# Recognizing a helix end and strand edge on a VRR-NUC protein

A patch of exposed leucines and valines bordered by charged residues poses a mixed chemical problem: a binder must cover the nonpolar surface without leaving nearby polar groups buried and unpaired. Such a site occurs on the VRR-NUC domain-containing protein of an uncultured Caudovirales phage, where the C-terminal helix lies beside a sheet.

Target sequence: MLESKIQTSCINHAKKNGWYCCKTIKVSVSGFPDLIMLKNGVCLFVEFKTIKGVQSELQKHQQKLLENQGFKYYLIRSLKEFKEIVLLL

Starting antibody Fv: VH: QVQLVQSGAEVRKPGASTKVSCKASGYTFTNSKIHWVRQAPGQGLEWMGIINLNIGETTYAQKLQGRVTMTRDTSTSTVYMELSSLRSEDTAVYYCARQEFSPRGLSVYFEYWGQGTLVTVSS VL: QSVLTQPSSVSGTPGQRVTISCSGSSSNIGGYGVNWYQQLPGTAPKLLIYGNNKRPSGVPDRFSGSKSGTSASLAISGLQSEDEADYYCAALDASRVGVVFGGGTKLTVL

Co-folded model of the target and the binder:
């Protein structure tokens, strides 16, 4: 399945569950995550990959920077995986 | 005032199923998520799974995957937990609990619990 | 085999301060808020602390929580005989996709 189809289905699911979703199209740094999700004072960062896709070194770097600032970062490879995480929040 | 009232104690044979109910009142039922937590005699708390009462979506603890089913009936404001293929180690008090959420630290916690339902599995 | 590690027991005398530790990992305590529950015999757990250090209404301020890295602590000051109970820590765990609990700590008031 294409990464963009995974991303679109996950964003639609998140919106149905009350998340404000902002896709990161124009950012000044390389490797920034694909999606920002906001709800009730919570900010989540989401990186989408296909089942076989791997994070680039730049993406791993950005993950560490975001986590060091106290934010949650999720690497998502399927709608099922995404639904499980959103259900808990 | 929020209340979760559970069905009464049960005795079951190994291999049977049990279905415990949890009736919610004092709030808008469909705007919540209900977790199930069990506690074997003299043991700690064990998380079993969660159901979103709006859309019926569930996730179960991996240990219990394939044996546990959570459902709801919105017309009666009742959540059900069914555990099949019972074993003696499934003897426990089963609790339902309503999810609360704090954005501070991404905390998911339980302020409101059912009274517990003892399920005894014996031959 | 609890995911979060707690001592099996602690004890104290009335008026003392006791602490109960809770050790986890980056997938739970390191990334999610820690909650603490008190359980008296034969009753459902009662919430004492949520979001690492917040008390719900009706919980005395002699109960306090803290978190550092992947570890958390519940402190009880001014220990009273009614505090004799089991205490559990809990948090979300991203790798297990659910809620995880500590094994529980039995507090004895001497």
């Amino acid at each position: 399945m294409l990464e963009s189809k995974i991303q679109t289905s996950c964003i639609n699911h998140a919106k149905k569950n009350g998340w404000y979703c902002c896709k990161t199209i124009k950012v000044s740094v390389s490797g920034f995550p694909d999606l920002i999700m906001l709800k009730n004072g919570v900010c989540l960062f989401v990186e989408f990959k296909t089942i076989k896709g791997v994070q680039s070194e730049l993406q791993k770097h950005q993950q560490k920077l975001l986590e060091n600032q106290g934010f949650k970062y999720y690497l998502i490879r399927s709608l099922k995986e995404f639904k499980e995480i959103v259900l808990l929040l | 005032q929020v209340q979760l009232v559970q069905s009464g104690a049960e005795v079951r044979k190994p291999g049977a199923s049990t279905k415990v109910s949890c009736k919610a009142s004092g709030y808008t039922f469909t705007n919540s998520k209900i977790h199930w937590v069990r506690q074997a005699p003299g043991q700690g708390l064990e998380w079993m799974g969660i159901i979103n009462l709006n859309i019926g979506e569930t996730t179960y603890a991996q240990k219990l995957q394939g044996r546990v089913t959570m459902t709801r009936d919105t017309s009666t404001s009742t959540v059900y937990m069914e555990l099949s293929s019972l074993r003696s180690e499934d003897t426990a008090v089963y609790y339902c609990a309503r999810q609360e959420f704090s954005p501070r630290g991404l905390s998911v916690y339980f302020e409101y619990w059912g009274q517990g339902t003892l399920v005894t599995v014996s031959s | 085999q609890s995911v979060l590690t707690q001592p099996s027991s602690v004890s104290g005398t009335p008026g003392q301060r006791v602490t109960i530790s809770c050790s986890g990992s980056s997938s739970n305590i390191g990334g999610y808020g820690v909650n603490w529950y008190q359980q008296l015999p034969g009753t459902a757990p009662k919430l004492l602390i949520y979001g690492n250090n917040k008390r719900p209404s009706g919980v005395p301020d002699r109960f306090s929580g803290s978190k550092s890295g992947t570890s958390a602590s519940l402190a009880i000051s001014g220990l009273q005989s009614e505090d004799e109970a089991d205490y559990y820590c809990a948090a979300l765990d991203a790798s297990r996709v659910g809620v995880v609990f500590g094994g529980g700590t039995k507090l004895t008031v001497l």

All structures and binding effects described here come from computed models of the complex, not from measurement. Residues are numbered sequentially along each chain, without an antibody numbering scheme. Each trial alters the baseline, meaning the best design so far, and is compared with it.

## The terminal helix and its surroundings

Trial 1 makes heavy-chain K33P in CDR-H1, and the predicted effect is strongly negative. Lys33 lies against target Leu87 and hydrogen-bonds to its backbone, whereas the proline variant has no reliable binding pose. Proline cannot donate that bond and may also distort the loop.

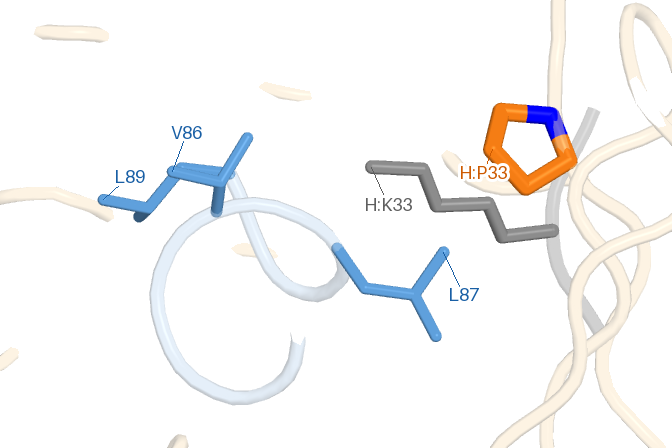
Heavy-chain K33P is shown near target Val86, Leu87 and Leu89, with the old side chain gray, the new one orange and target residues blue. Here and below, any dashes link polar atoms that lie close in one sampled model; only those that persist from model to model count as bonds in the text.

In trial 2, light-chain G98I in CDR-L3 is disfavored by the calculation. Gly98 only grazes target Leu88, and with isoleucine the complex cannot be modelled with confidence. There may be little room for a branched side chain.

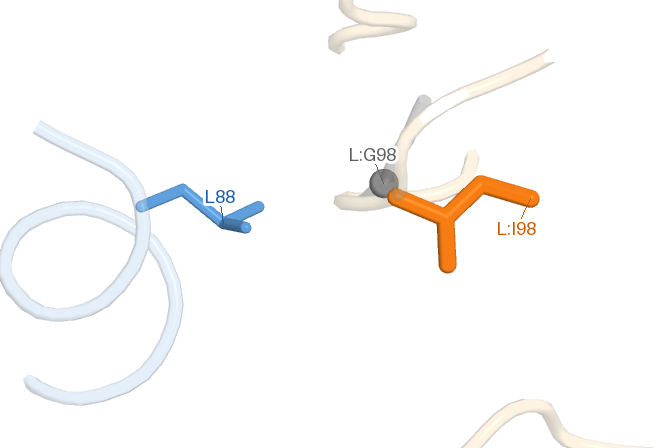
Light-chain G98I is shown beside target Leu88.

Trial 3, light-chain V97L/G98A, is predicted to be neutral. Leu97 keeps valine's contact with target Glu84 and adds Leu88, which Ala98 only brushes. A methyl group at position 98 seems tolerable in this pairing, but neither mutation is kept.

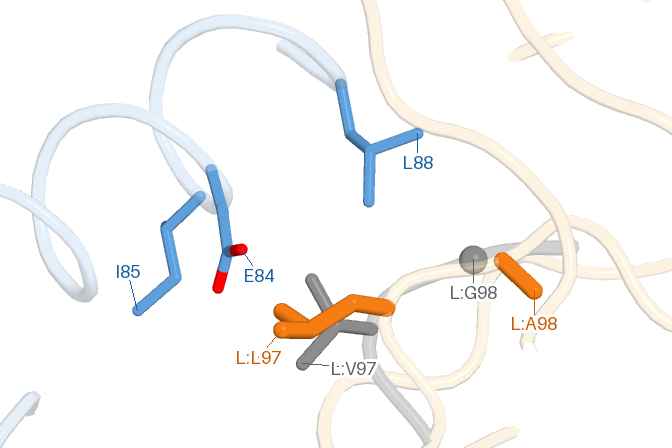
Light-chain V97L/G98A is shown with target Glu84, Ile85 and Leu88.

For light-chain G98V, trial 4, the predicted effect is negative. Valine gains no real purchase on target Leu88, although neighboring light-chain Val97 now reaches that residue. The contacts do not explain the loss; strain within the loop is one possibility.

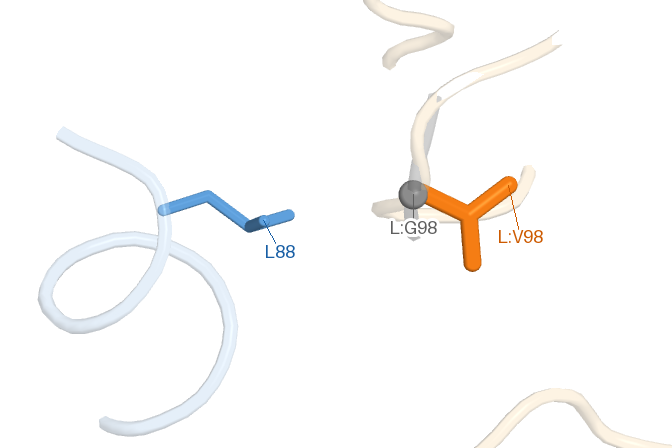
Light-chain G98V appears next to target Leu88.

Trial 5 combines heavy-chain K33Q with light-chain D93K and is strongly disfavored by the calculation. No dependable pose emerges. Asp93 has no consistent target contact in the baseline, so suspicion falls on replacing the backbone-binding lysine with a shorter, neutral amide, though the charge reversal in CDR-L3 could contribute.

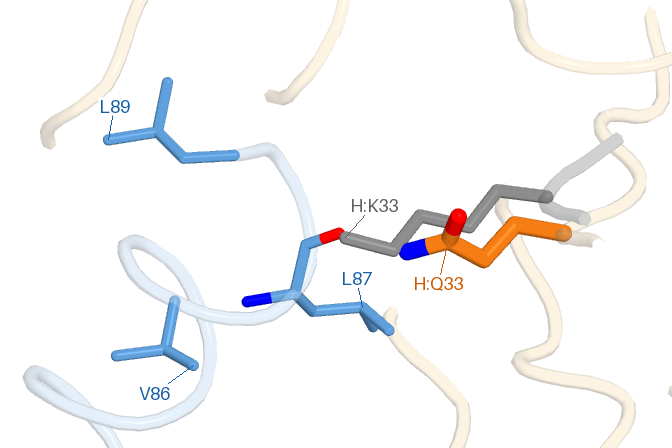
Heavy-chain K33Q is shown with target Val86, Leu87 and Leu89.

Heavy-chain E57D/P103T, trial 6, leaves the prediction essentially unchanged. In CDR-H2, shortening Glu57 loosens its contact with target Lys83. In CDR-H3, Thr103 settles against target Gly41 and Val42, which proline only skims. The loss and gain may cancel.

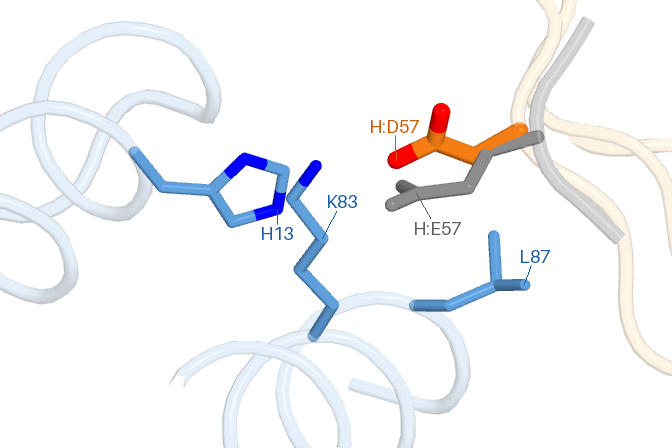
Heavy-chain E57D appears with target His13, Lys83 and Leu87.

## The strand edge and the adjoining helix face

Trial 7 pairs heavy-chain P103Q with light-chain Y32I, and the predicted effect is strongly negative. In the baseline, Tyr32 of CDR-L1 rests on target Lys72 and hydrogen-bonds to Tyr74, while Pro103 sits loosely by the target's Asn40 loop. The variant cannot be placed reliably, which could reflect losing the tyrosine's contacts, the proline's rigidity or both.

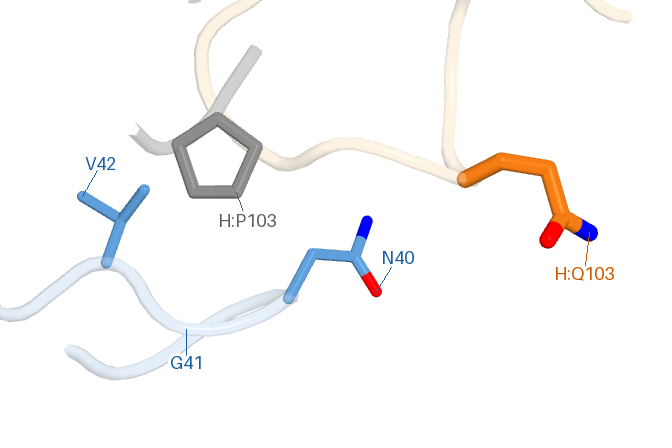
Heavy-chain P103Q is laid onto the earlier design's pose near target Asn40, Gly41 and Val42.

Light-chain G98F, trial 8, is strongly disfavored by the calculation. Replacing the glycine near target Leu88 with an aromatic residue leaves no credible pose. Together with the alanine, valine and isoleucine results, this suggests a tight limit on size.

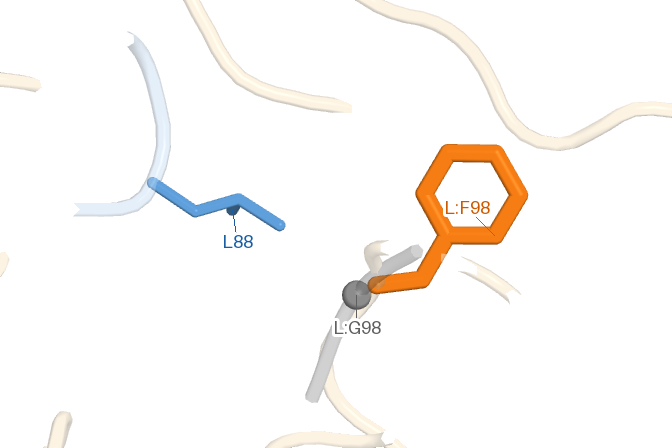
Light-chain G98F is shown with target Leu88.

Trial 9 joins heavy-chain L106Y to light-chain V97P, with a positive predicted effect. Tyr106 in CDR-H3 preserves leucine's packing against target Val42 and Lys72 and adds a hydrogen bond to the backbone of Cys43. Pro97 covers target Leu88 as well as Glu84 and may stiffen CDR-L3. Their contributions cannot be separated, and both enter the baseline.

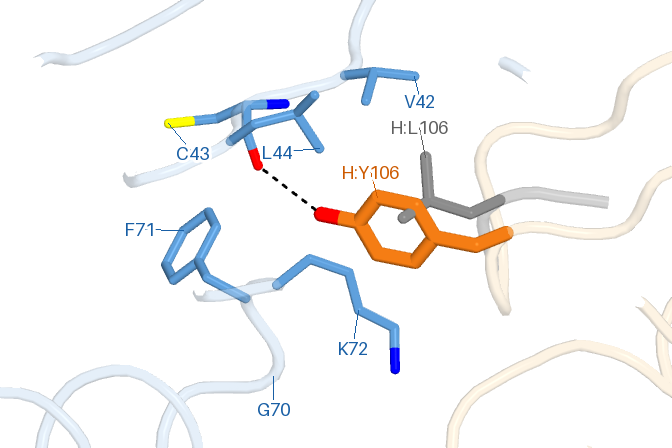
Heavy-chain L106Y is shown among target Val42, Cys43, Leu44, Phe71 and Lys72.

## The rim and the nonpolar center

In trial 10, heavy-chain I55F in CDR-H2 is favored by the calculation and carried forward. Ile55 scarcely reaches target Asn17, whereas phenylalanine lies against Lys16 of the same helix. Packing a ring along lysine's methylene groups plausibly outweighs the loss of a baseline hydrogen bond between heavy-chain Glu57 and target His13.

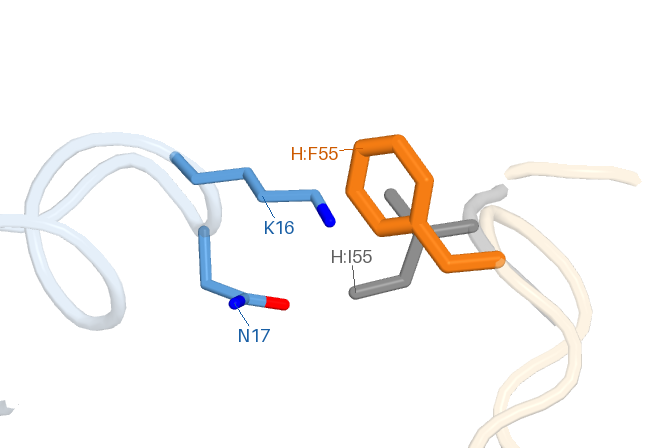
Heavy-chain I55F appears beside target Lys16 and Asn17.

For trial 11, heavy-chain K33M/Y106E, the predicted effect is strongly negative, and the binding pose becomes uncertain. Methionine resembles lysine in shape but cannot replace its bond to the backbone of target Leu87. Glutamate puts a charge where a ring covered target Val42. Either change could be responsible.

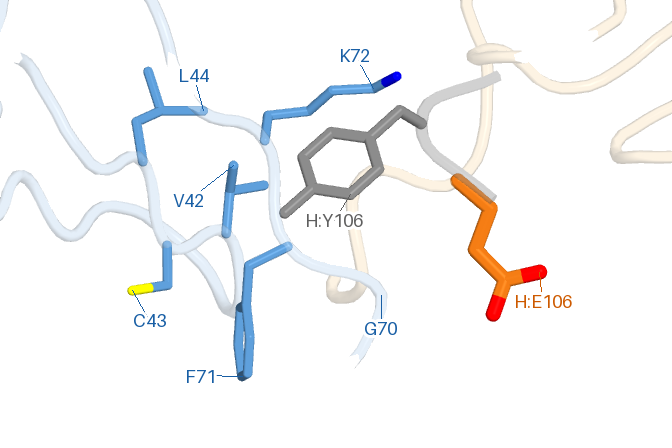
Heavy-chain Y106E is laid onto the earlier design's pose near target Val42, Cys43, Leu44 and Lys72.

Trial 12 introduces light-chain A94M in CDR-L3, and the predicted effect is positive. Alanine makes no lasting contact, but methionine reaches target Ile85, Leu88 and Leu89, probably because its long, flexible side chain conforms to this nonpolar cluster. Heavy-chain Lys33 also gains a hydrogen bond to the backbone of target Val86. Met94 joins the baseline.

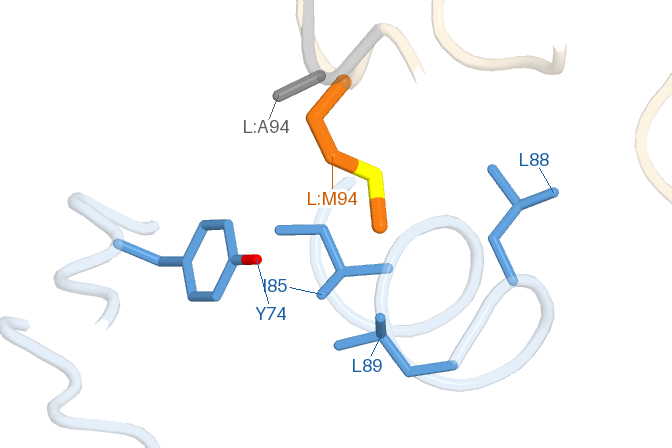
Light-chain A94M is shown with target Tyr74, Ile85, Leu88 and Leu89.

Heavy-chain T59I with light-chain Y32F, trial 13, is neutral in the calculation. Ile59 turns threonine's marginal contact into packing against target Glu84, Leu87 and Leu88. Phe32 still meets target Lys72 but lacks the hydroxyl that bonded to Tyr74, and heavy-chain Pro103 loses its packing with target Val42. These changes may offset one another, and the baseline stands.

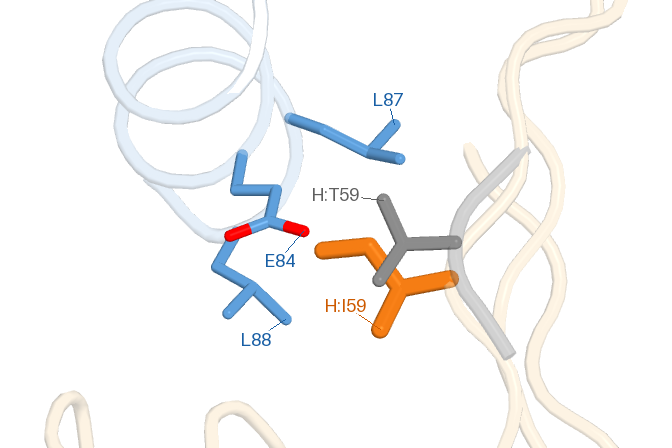
Heavy-chain T59I appears with target Glu84, Leu87 and Leu88.

## The heavy-chain loops around the target's C-terminus

Trial 14, heavy-chain I50Y/Q99Y, is disfavored by the calculation. Tyr50 keeps isoleucine's contact with target Leu88 but trades packing against Leu87 for a bond to its backbone. Tyr99 replaces a loosely engaged glutamine and bonds to target Lys39 and the Leu89 backbone. Other polar contacts appear, including a salt bridge from heavy-chain Glu57 to target Lys83. However, heavy-chain Lys33 and Asn52 both lose their packing against target Leu87, and Lys33 loses its bond to Val86. The two rings may disturb a fit worth more than the added bonds.

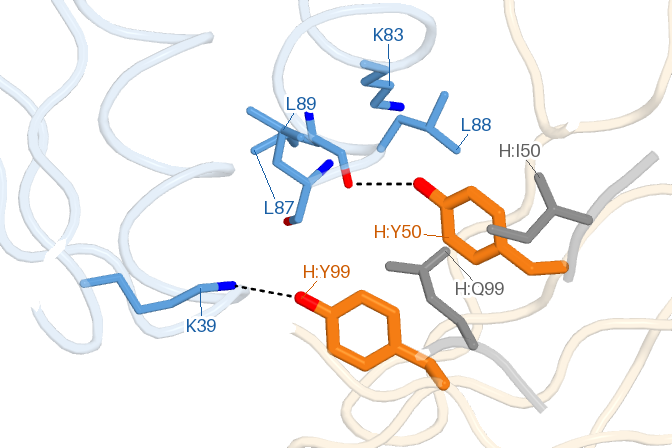
Heavy-chain I50Y/Q99Y is shown with target Lys39, Lys83, Leu87, Leu88 and Leu89.

In trial 15, heavy-chain Y106M has no appreciable predicted effect and is not kept. Methionine retains target Val42 and picks up Leu89, giving up Leu44, Lys72 and the bond to Cys43. That hydrogen bond therefore seems dispensable when other nonpolar packing is available.

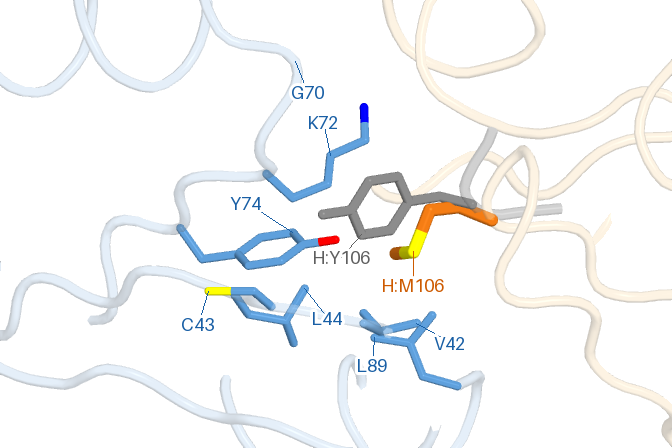
Heavy-chain Y106M appears among target Val42, Cys43, Leu44, Lys72 and Leu89.

The predicted effect of heavy-chain K33L, trial 16, is strongly negative. In this baseline, Lys33 bonds to the backbone of target Val86, Leu87 and Leu89; with leucine, no trustworthy pose is found. The C-terminal end of a helix presents unpaired carbonyl oxygens, which suit an ammonium group. Losing this charged cap would account for the results with proline, glutamine, methionine and leucine alike.

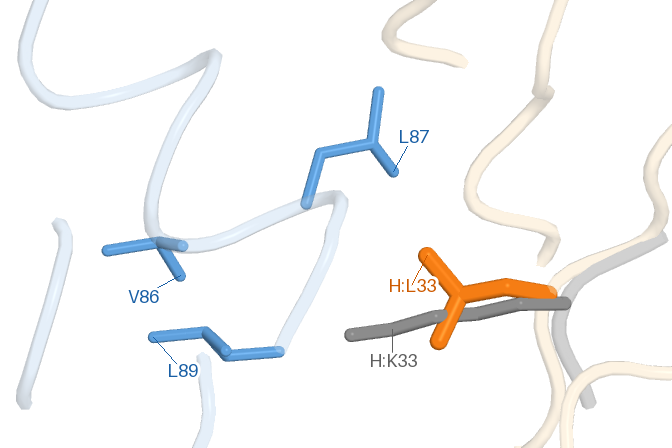
Heavy-chain K33L is laid onto the earlier design's pose beside target Val86, Leu87 and Leu89.

Trial 17, heavy-chain F55I/E57Q, comes out level with the baseline, which is retained. Returning to isoleucine weakens contact with target Lys16, while Gln57, unlike the loosely placed glutamate, packs against target Lys83 and Leu87 and bonds to the Lys83 backbone. Heavy-chain Asn52 exchanges its contact with target Leu87 for a bond to Asn17. Given trial 10, the glutamine may compensate for the missing ring.

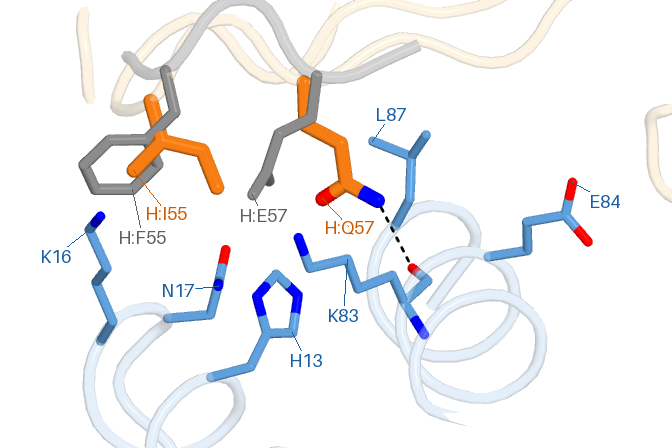
Heavy-chain F55I/E57Q is shown with target His13, Lys16, Asn17, Lys83 and Leu87.

In trial 18, heavy-chain N52G/F101L is favored by the calculation and becomes the baseline. Gly52 gives up most of asparagine's contact with target Leu87, which heavy-chain Glu57 now packs against. Leu101 meets target Val42 and Leu89 just as phenylalanine does, and heavy-chain Tyr106 gains target Phe71. Smaller side chains may let their neighbors settle closer, but neither mutation can be credited alone.

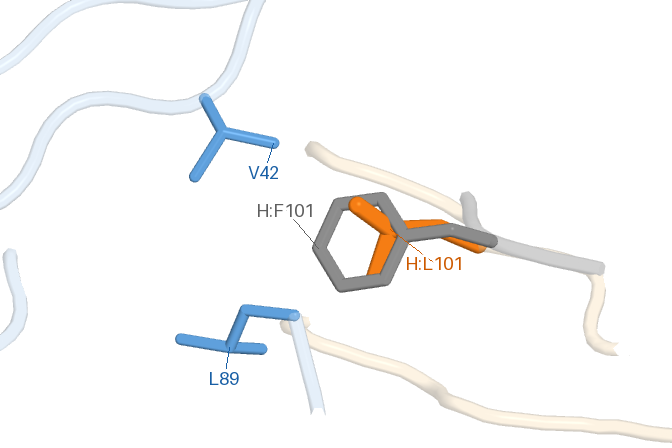
Heavy-chain F101L appears with target Val42 and Leu89.

## The assembled interface

The best design is that of trial 18, carrying heavy-chain N52G/I55F/F101L/L106Y and light-chain A94M/V97P. The calculation strongly favors it over the starting Fv and models its interface with confidence.

Final sequence: VH: QVQLVQSGAEVRKPGASTKVSCKASGYTFTNSKIHWVRQAPGQGLEWMGIIGLNFGETTYAQKLQGRVTMTRDTSTSTVYMELSSLRSEDTAVYYCARQELSPRGYSVYFEYWGQGTLVTVSS VL: QSVLTQPSSVSGTPGQRVTISCSGSSSNIGGYGVNWYQQLPGTAPKLLIYGNNKRPSGVPDRFSGSKSGTSASLAISGLQSEDEADYYCAALDMSRPGVVFGGGTKLTVL

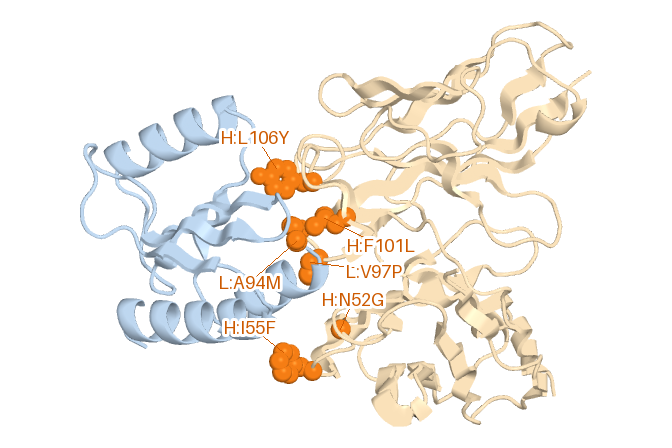
The whole final complex is shown with the target pale blue, the binder pale orange and side chains that differ from the start as orange spheres.

The predictions favor a binder that caps the target's terminal helix with heavy-chain Lys33 and surrounds the adjacent leucines with nonpolar side chains. Heavy-chain Ile50 and Leu101 and light-chain Leu92, Met94 and Pro97 supply that cover, with the clearest individual evidence for the long, flexible Met94. At the strand edge, heavy-chain position 106 suits a large, uncharged residue such as tyrosine or methionine, and light-chain position 32 appears to suit an aromatic ring against target Lys72. At the rim, heavy-chain Phe55 is favored against target Lys16.

The predictions argue against replacing heavy-chain Lys33, placing branched or aromatic residues at light-chain position 98, or putting tyrosines at heavy-chain positions 50 and 99 together. Added contacts seem to help only when the fit around the helix end is preserved.